# Recognition of a transcriptional regulator by a helical minibinder

Target, a transcriptional regulator: MTYTTEQIKDIINNYPIYIKRIFELKRSYYENIMGGNTALYGIEATLPKGNGSNSDPVFNEINRILKTDKTITRLENKVKYIQNRWDRVIDERMAIVLSDKLSGYTIYDSAEKLDCSPQRISQIFNEIAELLKD

Starting binder, 73 residues: ELSEEEEEEILEEAHEKLKELVDEPGATEEEFDRLAFGIMIGAVEQGATDRAFLRLHQMVSVFRYLFRARQRR

In silico complex, binder last:
């Protein structure tokens, strides 16, 4: 699916909301499956040793359920659209503006960081959206 | 609610954990995803602000990019 420049700007502006919504949905699935008790599958309790193993049945089941969730899939597709095109953003000022947007900073925060007008930040943001368009 | 210093410590600790995993030769993407989710859960349970949460997520996203680039080599 291709997006217009304005649609890409909306995706970037709403990216923080998408991230929080996806996280909250994933967290709720974990809580339902674990029954509120994470001791057996504690997220911070123990990491499996890295040896190419991919056999964690509970984690795999949760990921399978998450892939069938239509809301998560729609939001993750929007997030992935931006992440898959990250390497197009080579210009340092564009990279800073994009990173600030994805982290929930305002154009005024970026303007202060880059010592330029908010209008210039908005122009850079438009250029980013054009750059990420297919 | 965490202080700014406490939030920076969470980010620093997350950075160390993510770097260690990315540098581990046999690490799988599933192991990365479990670590990343655990970092995000831990931050929320400690009372991190929305800003710190988003900064952590952005850090995770950068490390995931590096992790995938490393797996090709």
């Amino acid at each position: 699916m291709t997006y217009t420049t304005e649609q890409i700007k909306d995706i970037i502006n709403n990216y923080p909301i998408y991230i929080k919504r996806i996280f909250e949905l994933k967290r709720s699935y974990y809580e339902n499956i674990m029954g509120g008790n994470t001791a057996l599958y504690g997220i911070e309790a123990t990491l499996p040793k890295g040896n190419g193993s991919n056999s964690d049945p509970v984690f795999n089941e949760i990921n399978r359920i998450l892939k069938t969730d239509k809301t998560i899939t729609r939001l993750e597709n929007k997030v992935k659209y931006i992440q898959n095109r990250w390497d197009r953003v080579i210009d340092e000022r564009m990279a800073i503006v994009l990173s600030d947007k994805l982290s929930g900073y305002t154009i005024y925060d970026s303007a202060e960081k880059l010592d330029c007008s908010p209008q210039r930040i908005s122009q850079i943001f438009n250029e980013i959206a054009e750059l990420l368009k297919d | 609610e965490l202080s700014e210093e406490e939030e920076e410590e969470i980010l620093e600790e997350a950075h160390e954990k993510l770097k260690e995993l990315v540098d581990e030769p046999g690490a799988t993407e599933e192991e990365f995803d479990r670590l990343a989710f655990g970092i995000m859960i831990g931050a929320v349970e400690q009372g991190a602000t929305d800003r710190a949460f988003l900064r952590l997520h952005q850090m995770v996203s950068v490390f995931r990019y590096l992790f995938r680039a490393r797996q090709r080599r």

The site was largely helical. The binder's second helix lay against target F23, K26, R27, Y30 and F59, while its third ran from target K20 past P16 and I19 toward Q83, W86, S103 and Y105. All structures and outcomes were computed rather than measured, with each mutation's effect inferred from a prediction of the interface. Each step modified the parent, the best design up to that point.

1. F37N made little difference to the calculation, and the parent was kept. In helix 2, the phenylalanine had rested on target F23, K26, R27 and Y30. Asparagine reached only K26 but hydrogen-bonded to it, which may have offset the lost packing.

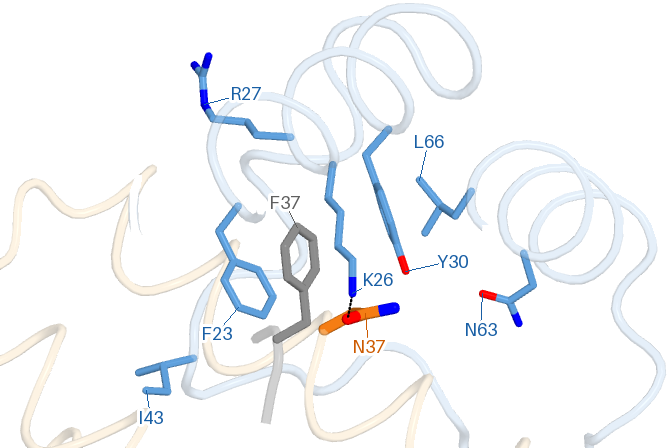
F37N near target F23, K26, R27 and Y30, with the old side chain gray, the new one orange and target residues blue. Throughout, dashed lines are the polar contacts of just the one model drawn; only those that persist from model to model count as bonds in the text.

2. R34A, F37A and G38N together were strongly disfavored, and no reliable complex emerged. The alanines removed side chains that had covered target F59 and the patch from F23 to Y30, while asparagine added bulk where glycine had made no lasting contact. Any of these helix 2 changes could have contributed.

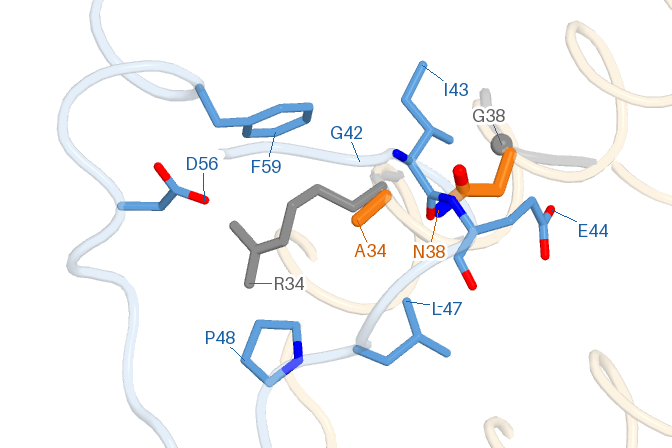
R34A and G38N laid onto the parent's pose, near target I43, D56 and F59.

3. The calculation disfavored G26S with F37Q. The loop serine only grazed target G50. Glutamine traded the ring's broad contact for packing and a hydrogen bond at target Y30. Unlike asparagine, it missed target K26, a possible but unisolated cause.

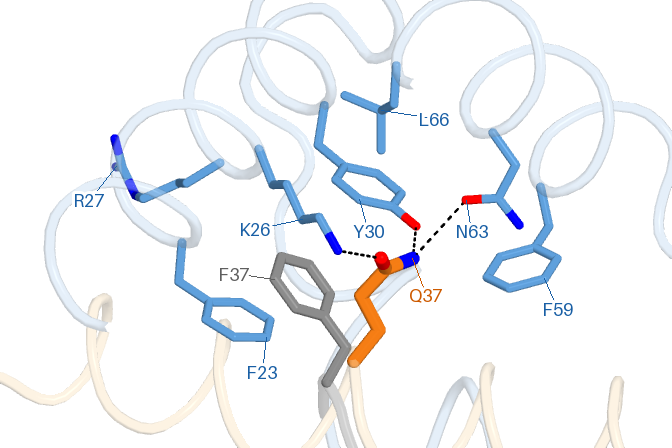
F37Q beside target K26, R27 and Y30.

4. E31Y, L35M and F53I were also disfavored. At the fringe of helix 2, tyrosine met target G52 and methionine brushed target L47. In helix 3, isoleucine kept the phenylalanine's contact with target F23 but not K20, and binder Q58 and S61 left target W86. Thinner packing along this helix may have outweighed the peripheral gains.

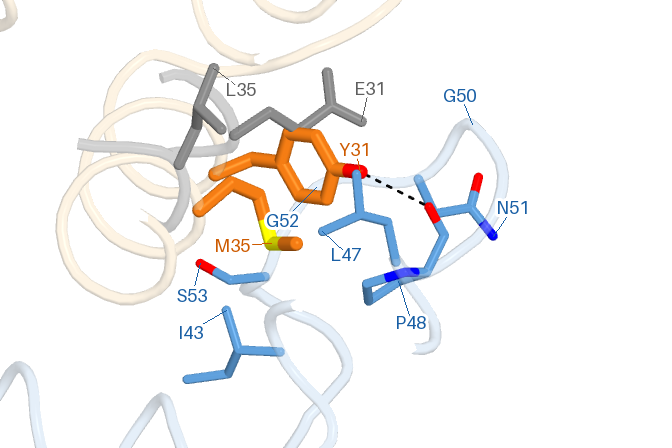
E31Y and L35M near target L47, G50 and G52.

5. D50T, L54V and S61V, all in helix 3, were heavily disfavored. Threonine reduced a salt bridge with target K20 to a hydrogen bond, though it added contact with target P16. V54 still met target P16 and S103, but V61 could not make serine's hydrogen bond to target Q83. The binder shifted, perhaps because two polar anchors had been compromised at once.

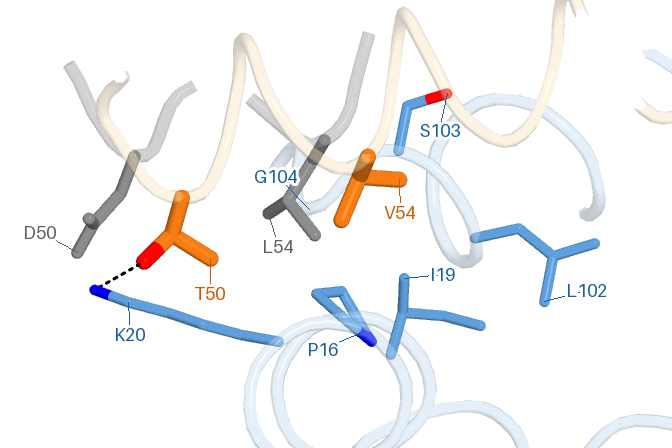
D50T and L54V near target P16, K20 and S103.

6. The calculation strongly disfavored V44Q with R51W. Glutamine stayed on target F23 and added a hydrogen bond to target R27, while tryptophan, like arginine, lay against target Y105. Binder Q58 lost target W86, but the contacts did not explain so large a decline.

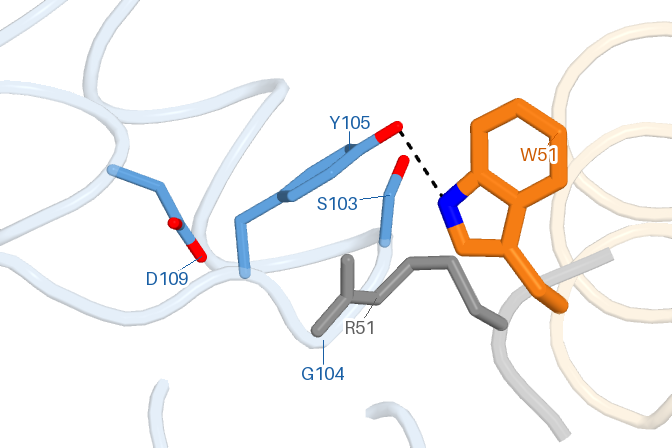
R51W beside target S103, G104 and Y105.

7. Y65K was favored by the calculation and gave a new parent. The tyrosine, far along helix 3, had found no consistent partner. Lysine formed a salt bridge with target D87, so charge pairing probably extended the interface. Binder E30 also picked up contacts with target S55 and D56, and binder G38 made a backbone hydrogen bond with target Y41.

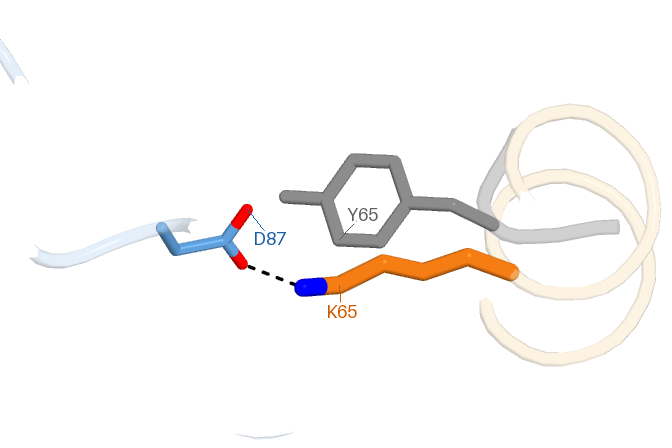
Y65K beside target D87.

8. F37N with V44L was favored, and both were carried forward. Asparagine again replaced aromatic packing with a hydrogen bond to target K26, this time retaining contact with Y30. Valine had touched only target F23, whereas the longer leucine also reached E24 and R27. Binder I41 gained target K26 and Y30, although binder E30 lost its recent contacts. F37N had been neutral in an earlier parent, which hinted at a role for leucine, but V44L was never tried alone.

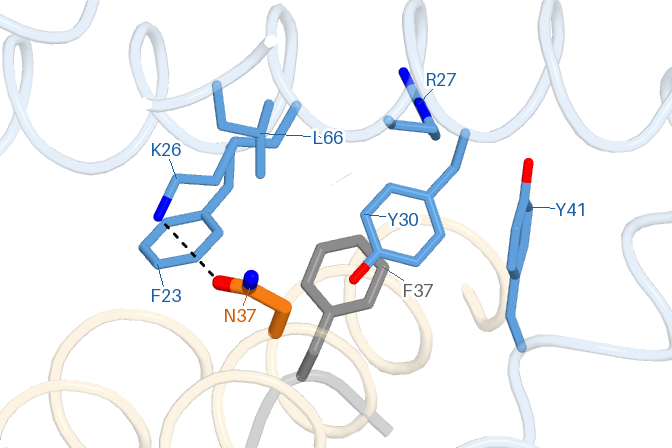
F37N among target F23, K26, R27 and Y30.

9. A14G, E30V and F53W were sharply disfavored. Positions 14 and 30 went from marginal contacts to none that persisted, and glycine may have destabilized helix 1. Tryptophan met the same target residues as phenylalanine, I19, K20 and F23. The binder nevertheless moved, separating its L44 from target E24 and R27 and breaking the salt bridge between its E45 and target R27.

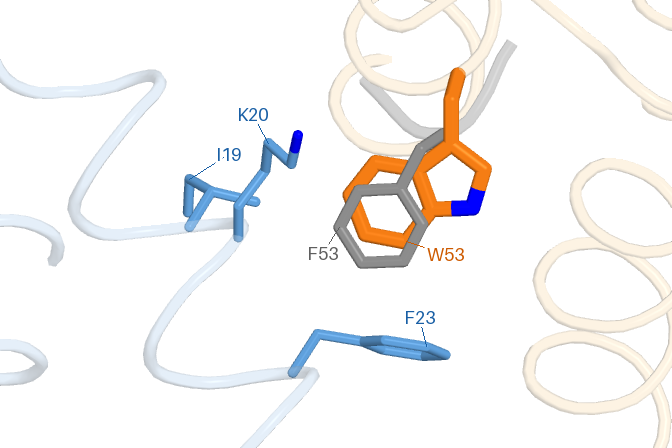
F53W against target I19, K20 and F23.

10. E13R, L44E and L54V were strongly disfavored, leaving no dependable pose to inspect. In the parent, E13 had lain against target I43, L44 against target F23, E24 and R27, and L54 against target P16, I19 and S103. Glutamate at 44 could have been repelled by target E24, but the charge reversal at 13 and the shortening at 54 were also suspects.

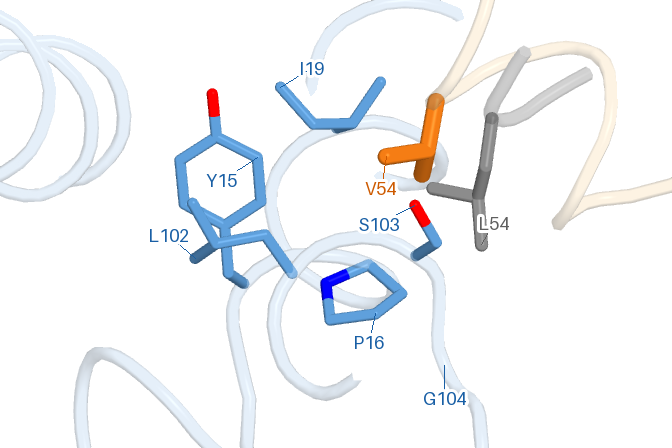
L54V near target P16, I19 and S103.

11. F53W alone was strongly disfavored by the calculation. The larger ring again kept target I19, K20 and F23, yet binder L44 lost target E24 and R27, and binder Q58 lost target W86. Tryptophan may have wedged neighboring side chains away from the surface. This mutation could therefore have accounted for much of the decline in step 9.

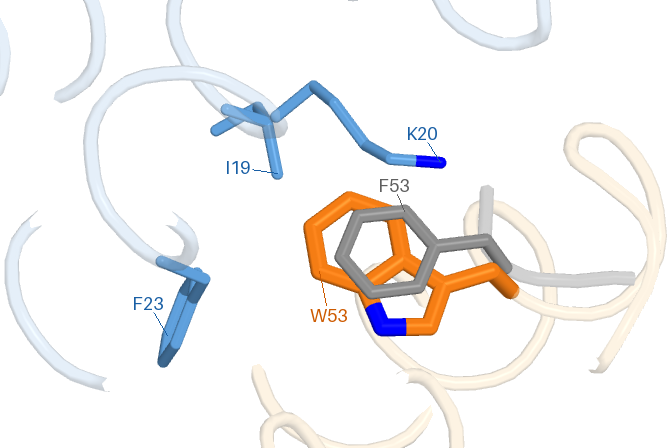
The single mutation F53W beside target I19, K20 and F23.

12. The calculation favored I39L, L54M and Q58F, and this variant became the parent. In helix 2, leucine loosened the contact with target I43. In helix 3, methionine kept target P16 and I19 while exchanging S103 for Y15. Glutamine had met only target W86, but phenylalanine lay among Y15, W86, L102 and S103. Binder H57 left target F23 and hydrogen-bonded to Y15. Fuller coverage of this largely hydrophobic patch was a plausible explanation, though no single mutation could be credited.

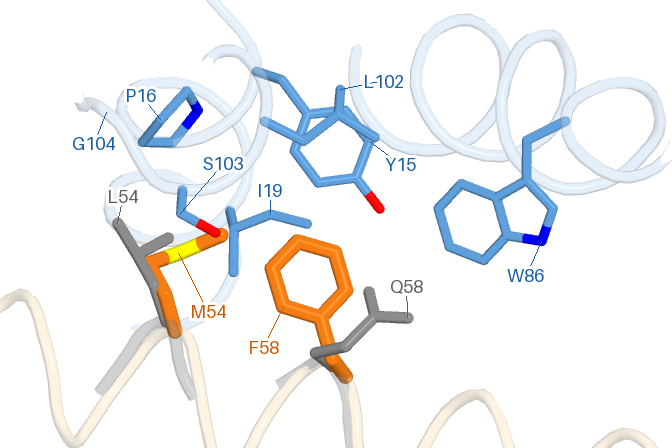
L54M and Q58F among target Y15, P16, I19, W86 and L102.

13. L21Y with E30D left the outcome essentially unchanged, and neither was retained. Position 21, in helix 1, had no stable partner with either side chain. Aspartate replaced a glancing contact at target S53 with a salt bridge to target K67, which may have been too exposed at this edge to contribute much.

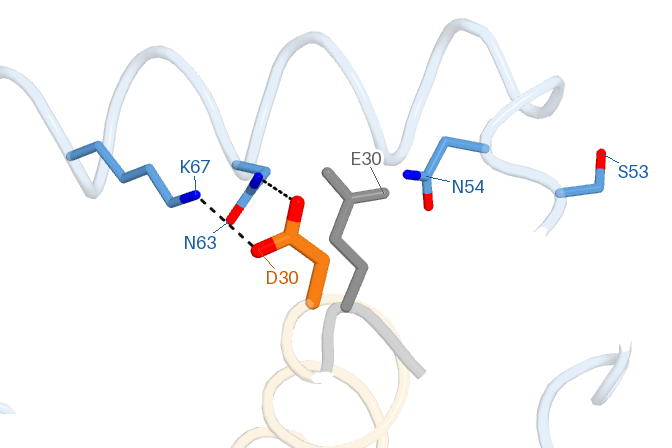
E30D near target S53 and K67.

14. E30I, G38R and M54V were disfavored. Isoleucine remained peripheral, and arginine reached target I43 where glycine had skimmed Y41 and G42. Valine kept target Y15 and P16 but lost I19, while binder H57 and F58 both parted from target Y15. A short, branched residue at 54 may have supported this cluster poorly, though valine was never tested alone.

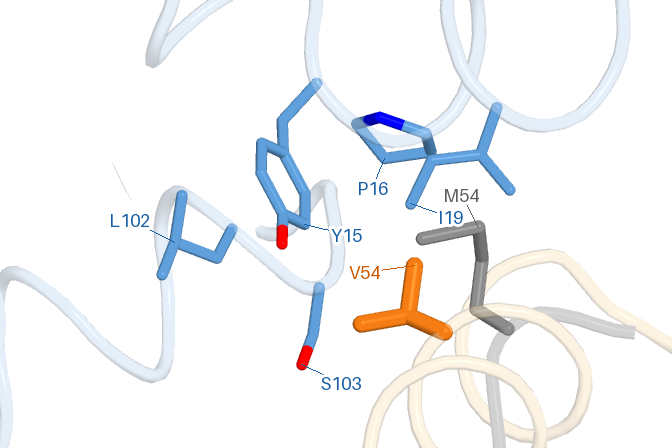
M54V beside target Y15, P16 and I19.

15. The calculation was largely indifferent to E30N, R51K and A52T, so the parent stood. N30 remained at the margin, and position 52 stayed clear of the target. Lysine gave up arginine's hydrogen bond and most of its packing with target Y105, suggesting that this contact carried little weight.

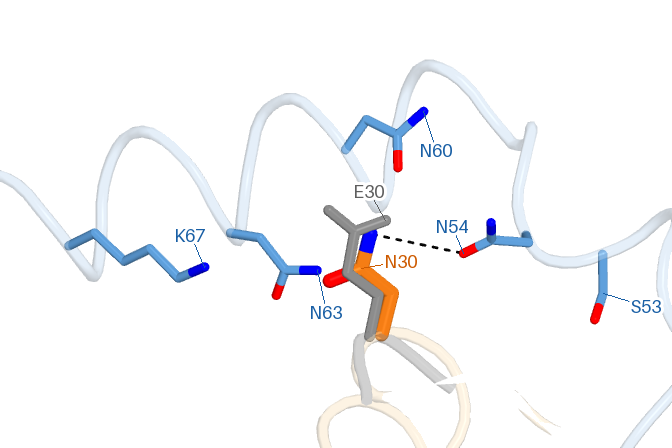
E30N near target S53, N54 and N63.

16. R51K on its own was likewise neutral and was not kept. Lysine lay against target Y105 without arginine's hydrogen bond. That bond thus appeared dispensable, at least when a long, positively charged side chain remained.

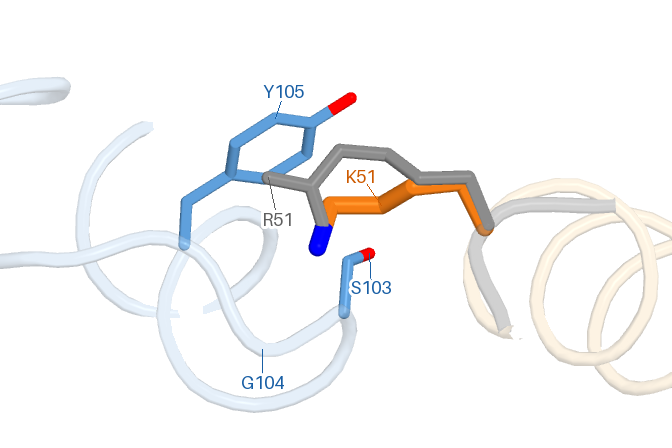
R51K beside target Y105.

17. L44H was strongly disfavored by the calculation. Leucine had spanned target K20, F23 and E24, whereas histidine retained only F23. Nearby, binder N37 switched its hydrogen bond from target K26 to Y30, and binder E45 lost packing against target R27. A flat, polar ring seemed a poor substitute for leucine against the aromatic ring and aliphatic side-chain stems here.

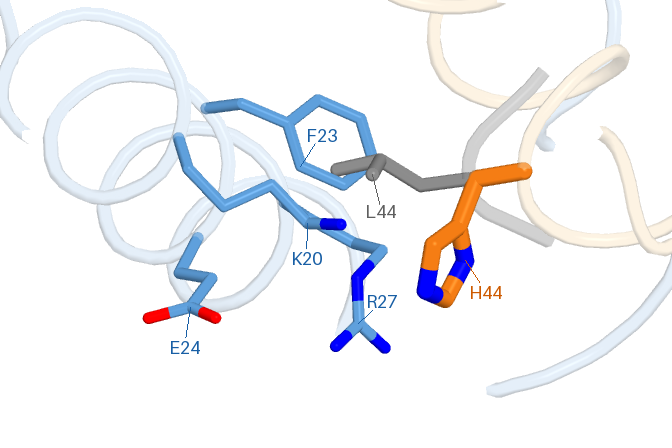
L44H among target K20, F23, E24 and R27.

The best design came from step 12 and carried F37N, I39L, V44L, L54M, Q58F and Y65K. The calculation favored it greatly over the starting binder and predicted its interface with confidence.

Final binder: ELSEEEEEEILEEAHEKLKELVDEPGATEEEFDRLANGLMIGALEQGATDRAFMRLHFMVSVFRKLFRARQRR

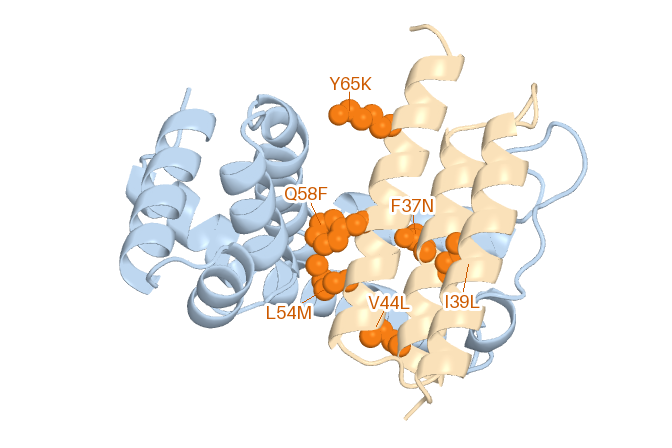
The final complex, with the target pale blue, the binder pale orange and side chains that differ from the start as orange spheres.

Against this target, the predictions favored two closely fitted nonpolar patches. Binder M40, L44 and F53 surrounded target F23, with binder I41 alongside on target K26, R27 and Y30. Binder M54, H57 and F58 gathered around target Y15, with the phenylalanine extending to W86 and L102.

Polar partners bordered these patches. Lysine at binder position 65, facing target D87, was the only mutation favored in isolation. The best model also paired binder R34 with target D56, binder E45 with target R27 and binder D50 with target K20, while binder N37 and S61 hydrogen-bonded to target K26 and Q83. Binder position 51 tolerated arginine or lysine, and position 30 accepted aspartate or asparagine in neutral variants.

The predictions most clearly argued against tryptophan at binder position 53 and histidine at 44. Glutamine or glutamate at 44, isoleucine at 53 and valine at 54 were disfavored only in combination with other mutations, making them less certain things to avoid.